# Mutating a minibinder against EutM

The target was the ethanolamine utilization protein EutM from Myxococcia.

Target sequence: MAEALGMIECMSFPAILEAADVMLKLATVQFISIEKTGGGCVTVLVSGELRAVKDAIELGVQAAEKVGEVLSLHVIDNAHPALFEHMKQSTSRL

Starting binder sequence: SSPKEQKVIHMVMDLLVEFLENGESVEKLEEKVKKVLEKNRKVLSPTMKPLIEIVVRLVIENN

This is the structural model for those sequences.
Amino acid sequence: MAEALGMIECMSFPAILEAADVMLKLATVQFISIEKTGGGCVTVLVSGELRAVKDAIELGVQAAEKVGEVLSLHVIDNAHPALFEHMKQSTSRL
Amino acid sequence: SSPKEQKVIHMVMDLLVEFLENGESVEKLEEKVKKVLEKNRKVLSPTMKPLIEIVVRLVIENN
Repeated sequence: MAEALGMIECMSFPAILEAADVMLKLATVQFISIEKTGGGCVTVLVSGELRAVKDAIELGVQAAEKVGEVLSLHVIDNAHPALFEHMKQSTSRL
Repeated sequence: SSPKEQKVIHMVMDLLVEFLENGESVEKLEEKVKKVLEKNRKVLSPTMKPLIEIVVRLVIENN
């Protein structure tokens, strides 16, 4: 069964770090990657059950907004597993 | 995050800016980041340190 994909796009790395940290601490989601999306913007991606991803996004946006500007957020239900593997290869390892 | 943790994040951001502007080697940047993170490990959450390292890698790989 495919899982949901959650994304938060921010104007800065400090904001993305806050969002990612809070999402991983407080929601039952898995970290996928942080990606540069152009123009100095960065996006964090997480996956998990739909409700968990929605909770993560809510908590992550609240955290990021204290530090910087959130540009967008998205939740994709039933994301194809190959999408997650491609993203992991590009940015997600220590 | 705490004000102390935010200060550490900004220290790393300053290192990244210097790397991008001054043409510093990847090895030197990584050494400086490692020292900052080790010196401040008590104020960084367990999840924040790996996230900072991912961001540093992202900057290296895209420049």

All structures were predicted, and each outcome came from scoring a modelled interface rather than from measuring binding.

## Helix 3 and its hydrophobic contacts

The first variant combined I52D and V55L in binder helix 3, where I52 had rested against target L17 and V55 against target F13 and L17. It was far inferior to the starting design by the score. No reliable binding pose emerged. Burying a charged aspartate beside a leucine was a plausible cause, although the larger side chain at 55 could also have contributed.

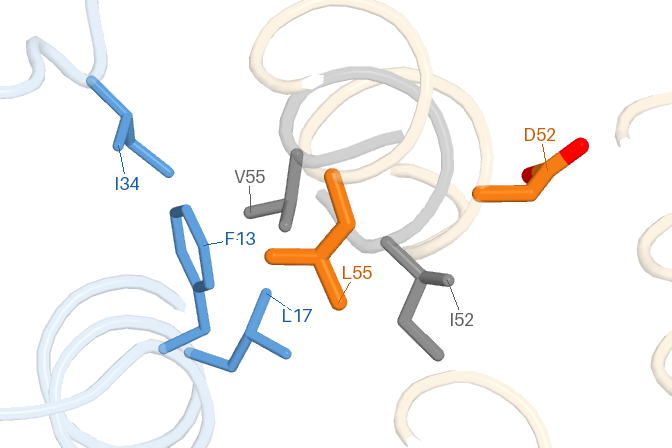
Binder I52D and V55L overlaid on the starting pose near target F13, L17 and I34, with old side chains gray, new ones orange and target residues blue. Only one of the repeated predictions is pictured each time, with dashes for its possible hydrogen bonds; the discussion ignores those that don't recur across predictions.

R57Q replaced a helix 3 arginine that had no persistent contact with the target. By the score this variant was superior, and it became the parent, the design on which further mutations were made. The glutamine made no lasting contact either, so the contacts did not explain the gain.

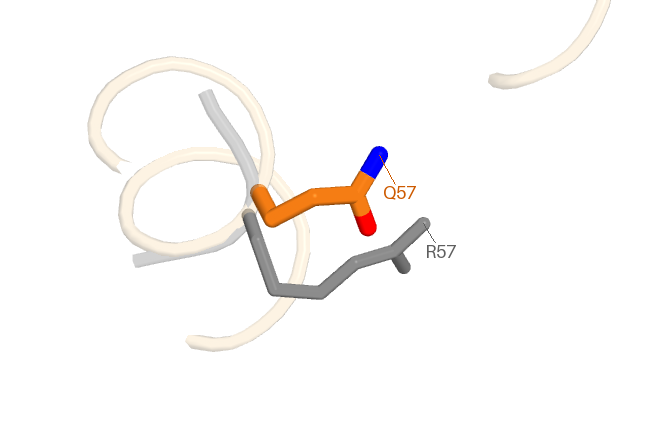
Binder R57Q, with no target residue near enough to draw.

I52K and V59F changed two helix 3 residues that had touched target L17 and F13, respectively. The pair scored as far inferior to the parent and was dropped. The binder could not be placed with confidence. Both charges had now been tried at 52, suggesting a need for a nonpolar residue, but each had come with a bulkier replacement nearby.

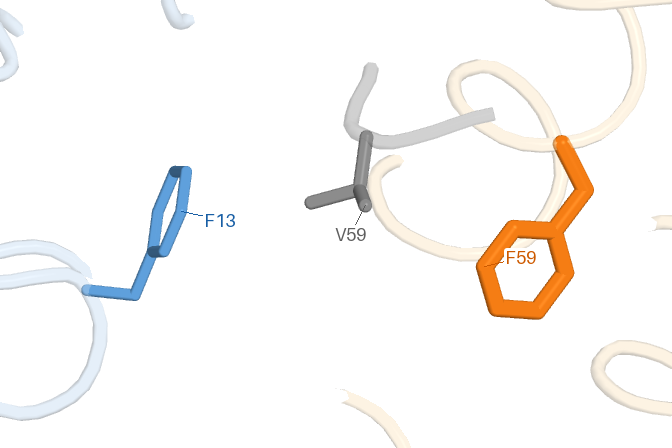
Binder V59F overlaid on the parent's pose beside target F13.

P50S removed a proline early in helix 3 that had leaned on target L94. The variant was inferior by the score. Serine held no steady contact and the pose shifted: binder S45 and the M48 backbone lost their hydrogen bonds to target D21, and binder L51 left target L24. The rigid proline ring may have helped position this end of the helix.

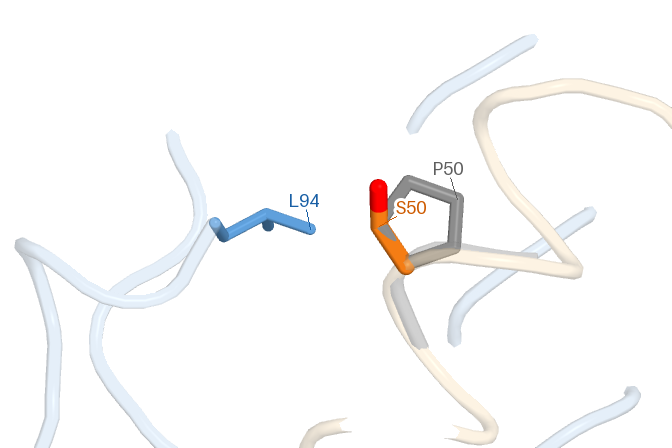
Binder P50S with target L94.

The next variant paired T47S with the reversion Q57R. Binder T47, at the start of helix 3, had hydrogen-bonded to target D21 and touched target K25, while Q57 had no regular partner. The score rated the result inferior to the parent. In a different pose, binder S47 hydrogen-bonded to target H74 and binder R57 formed a salt bridge with target E35. Arginine had already compared poorly with glutamine at 57, so the reversion probably shared in the loss despite its new ion pair.

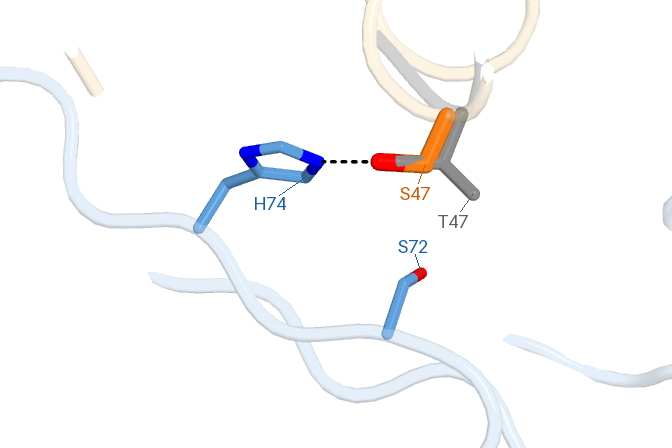
Binder T47S near target S72 and H74, with the parent overlaid on the new pose.

## The N-terminus and the helix 1 and helix 3 faces

S1V and E5A altered the binder's N-terminal end. S1 had made hydrogen bonds to target E18, including through backbone, and E5 in helix 1 had sat near the like charge of target D21. This variant proved far inferior by the score. V1 made only a packing contact with target E18, and A5 had no stable partner. Binder V55 reached target I34, but the binder M48 backbone lost its bond to target D21. The missing hydrogen bonds probably outweighed any relief from repulsion.

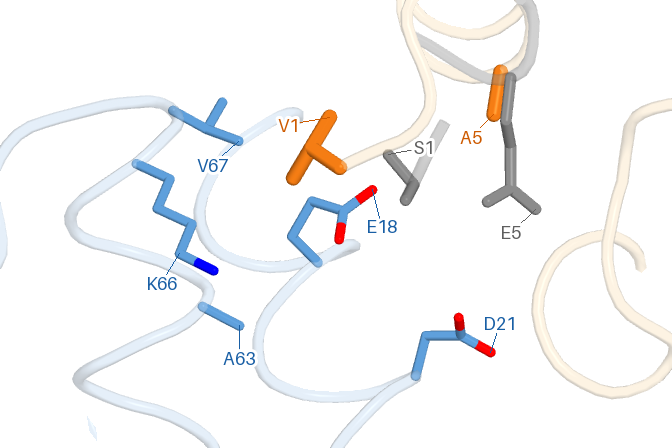
Binder S1V and E5A with target E18, D21, A63, K66 and V67.

In helix 3, T47I took away the hydroxyl beside target D21 and K25, and V55Q replaced the valine lying on target F13 and L17. By the score, the combination was far inferior. It yielded no dependable pose. A lost hydrogen bond, a polar amide on a hydrophobic patch, or both could have been responsible.

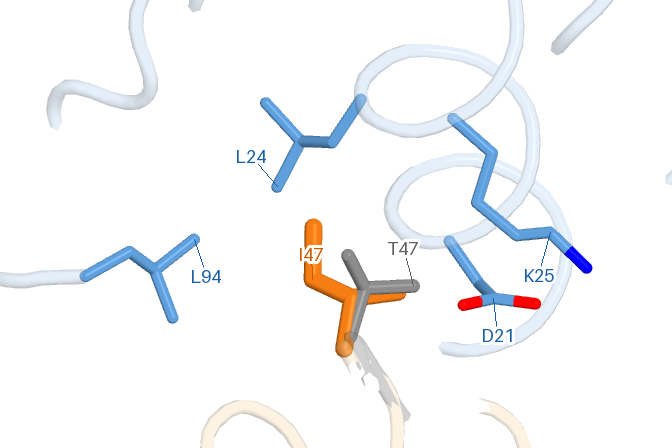
Binder T47I overlaid on the parent's pose among target D21, L24, K25 and L94.

P50A exchanged the binder proline next to target L94 for alanine. It came out inferior to the parent by the score. Alanine kept no consistent contact, and the binder adopted another pose. Since alanine favors helices yet fared like serine, the ring's packing or its restraint on the backbone seemed to matter more than helix propensity.

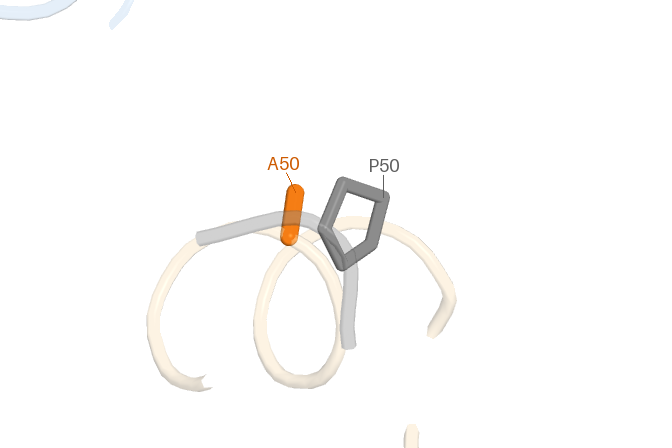
Binder P50A with the parent overlaid on the new pose and no target residue close enough to show.

M13F changed the helix 1 methionine that had nestled against target F13 and P14. The score placed this variant far inferior to the parent. Its position on the target was uncertain. Both side chains are hydrophobic, so shape was the likelier problem: methionine can bend into spaces that a rigid ring cannot fit.

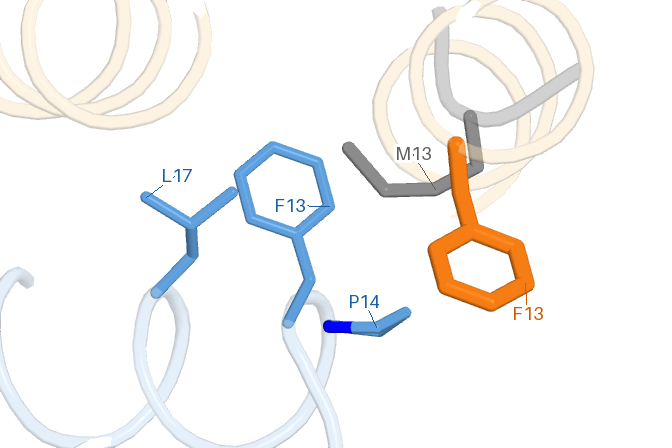
Binder M13F with target F13, P14 and L17.

Q6M replaced a helix 1 glutamine that had only grazed target E18. The variant was far superior by the score and became the parent, carrying R57Q with it. M6 settled against target V67. The likely benefit was the exchange of a marginal polar contact for nonpolar packing, which extended the hydrophobic interface.

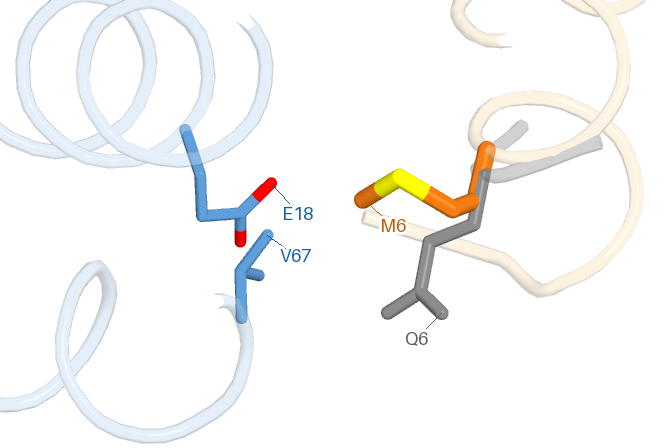
Binder Q6M with target E18 and V67.

E5H in helix 1 came with L51M in helix 3. Binder E5 had lain near target D21, and L51 had fitted among target A20, D21, L24 and F31. Against the new parent, the pair scored as far inferior. Binder H5 hydrogen-bonded to target E18, and M51 kept the leucine's partners. Binder M51 and V55 also reached target I34, and binder I9 reached target L17. However, binder S1 lost its backbone bond to target E18, and binder L58 lost target F13 and K36. The new contacts apparently did not make up for those given up.

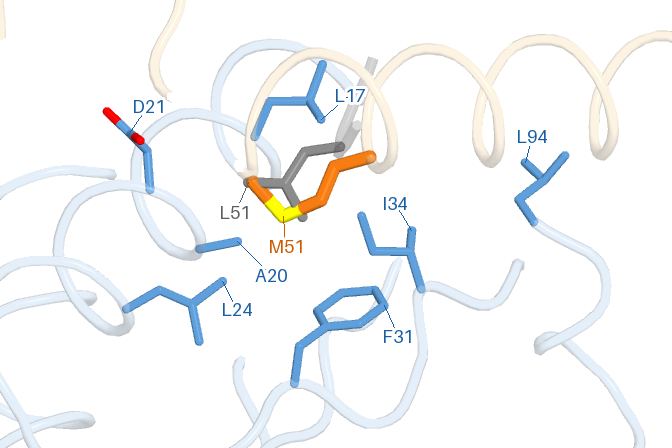
Binder L51M with target L17, A20, D21, L24, F31, I34 and L94.

## The connecting loop and the flanking helical contacts

H10N changed a helix 1 residue that had touched target P14, and S45K replaced the loop serine hydrogen-bonded to target D21. Together they were far inferior by the score. No convincing pose was found. Asparagine may have covered the proline less well, or the long lysine may have been crowded or repelled near target K25.

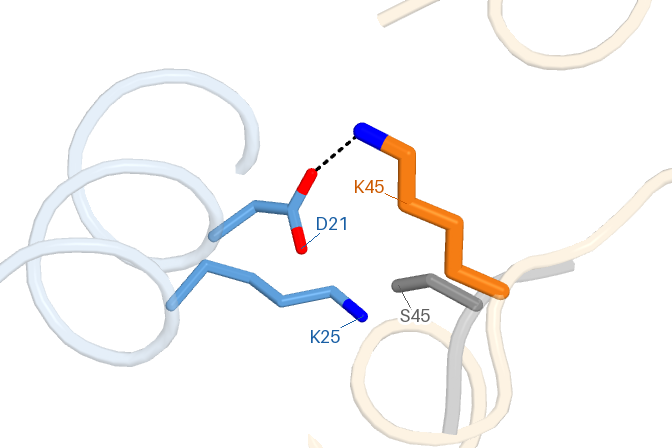
Binder S45K with target D21 and K25.

I54P and E61R both lay in helix 3. Binder I54 had contacted target F31, I34, R93 and L94, whereas E61 had no steady partner in this parent. The score judged the variant far inferior. R61 lay against target T91 and R93 and hydrogen-bonded to the T91 backbone, and binder V55 gained target I34. P54 retained only target F31, while binder M6 and I52 lost target V67 and L17, respectively. A proline within the helix probably disturbed it, since proline lacks the backbone NH needed for helical hydrogen bonding, though it was not tested alone.

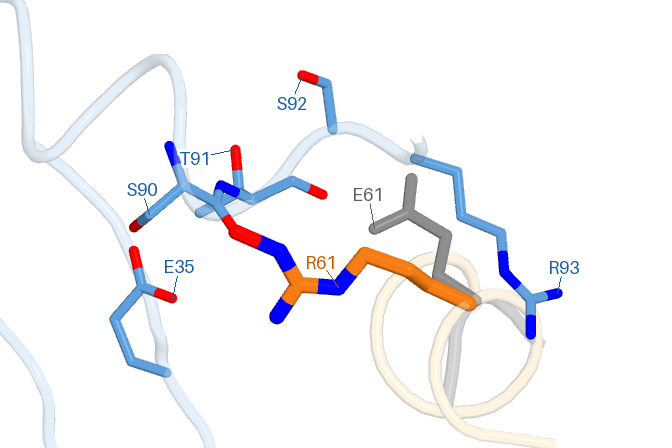
Binder E61R with target E35, S90, T91, S92 and R93.

N40H in helix 2 and L44I in the following loop changed binder residues without lasting target contacts. This variant was superior by the score, and both mutations were carried into the parent. Neither new residue engaged the target steadily, and binder N62 lost its contact with target K36. The contacts did not account for the gain, though an indirect effect on the loop's shape was possible.

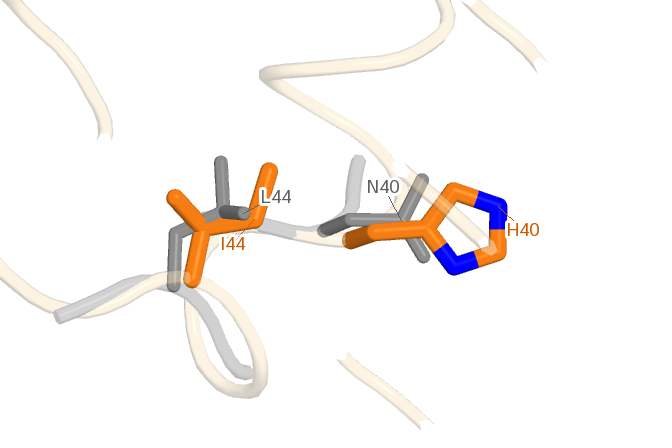
Binder N40H and L44I, with no target residue near enough to draw.

E61P replaced a glutamate late in helix 3 that, in the updated parent, formed a salt bridge with target R93. The variant was comparable by the score and was not kept. Proline had no regular target partner. Its position near the chain's end may have limited any harm to the helix.

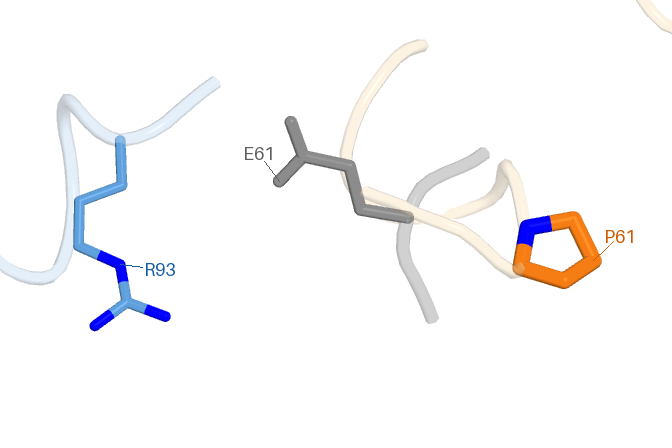
Binder E61P with target R93.

E61F put an aromatic ring in place of the same glutamate opposite target R93. The score was about level with that of the parent, which stayed in place. Phenylalanine found no stable contact. Two very different replacements had now removed the salt bridge with little effect, suggesting that it added little to predicted binding.

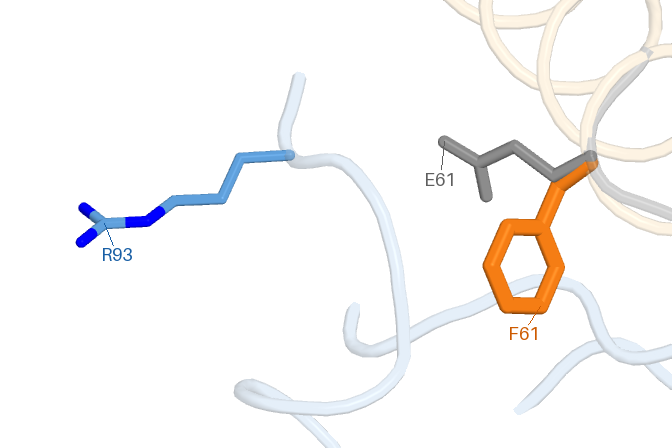
Binder E61F with target R93.

S45A removed the hydroxyl of the binder's loop serine, which in this parent hydrogen-bonded to target K25. By the score it was far inferior. Alanine only brushed K25, and binder T47 lost its contact with that lysine. The hydroxyl probably helped hold the loop and the start of helix 3 against the target, a role that S45K would also have disturbed.

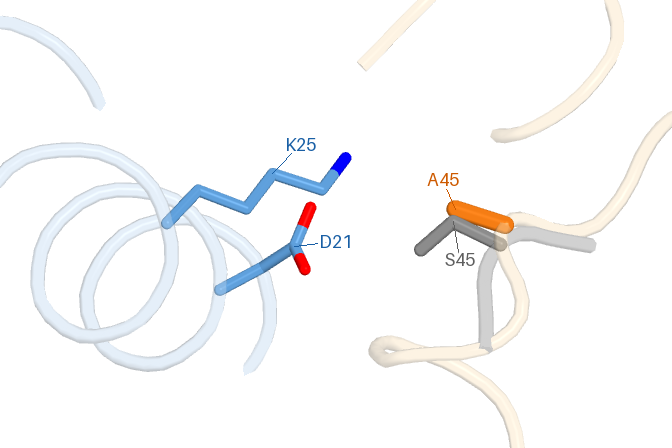
Binder S45A with target D21 and K25.

I9Y enlarged a helix 1 residue that had rested on target P14. The variant scored as far inferior and was discarded. The prediction did not settle on a trustworthy pose. As with binder M13F, an aromatic ring may have been too bulky for the close fit around the target proline.

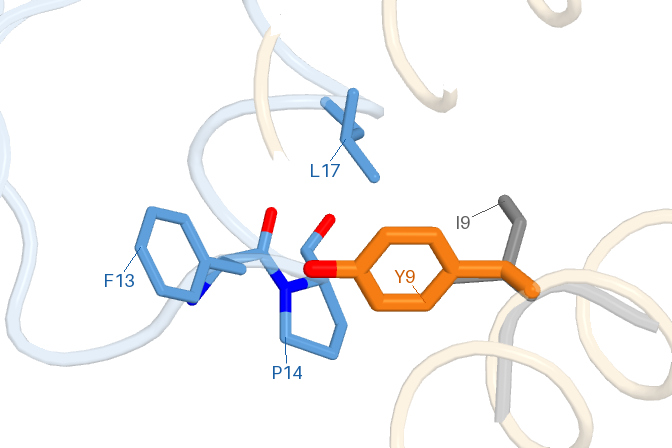
Binder I9Y overlaid on the parent's pose near target F13, P14 and L17.

## The whole interface

The best design carried Q6M, N40H, L44I and R57Q. It was far superior to the starting design by the score, and its interface was predicted with confidence.

Final binder sequence: SSPKEMKVIHMVMDLLVEFLENGESVEKLEEKVKKVLEKHRKVISPTMKPLIEIVVQLVIENN

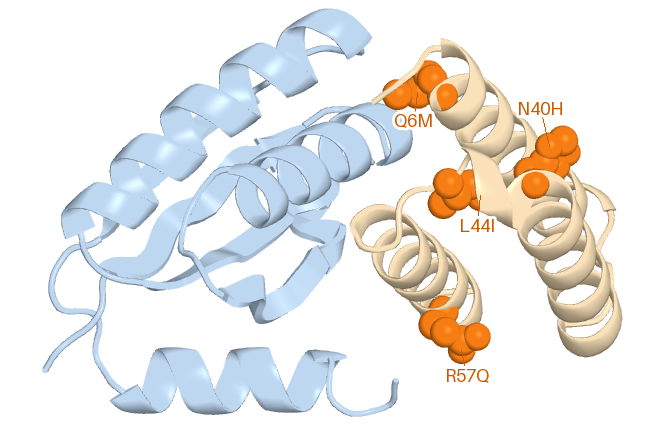
The final complex, with the target pale blue, the binder pale orange and side chains that differ from the start shown as orange spheres.

The predictions favored a largely aliphatic binder surface over the target's hydrophobic face. On helix 3, binder M48, L51, I52, I54, V55, L58 and V59 together covered target F13, L17, A20, L24, F31 and I34. On helix 1, binder I9, H10 and M13 gathered around target P14. Methionine at binder position 6, reaching target V67, gave the largest gain from a single mutation.

Around that core, the predictions favored small hydrogen-bonding residues: binder S45 near target D21 and K25 and, less certainly, binder S1 at target E18. They also preferred proline at binder position 50, glutamine over arginine at 57, and the H40 and I44 pair, while position 61 tolerated very different side chains.

The clearest binder changes to avoid were aromatic rings at 9 or 13, loss of the hydroxyl at 45, and serine or alanine at 50. Charge at 52, glutamine at 55 and proline at 54 also appeared unfavorable, although each was tried only alongside another mutation.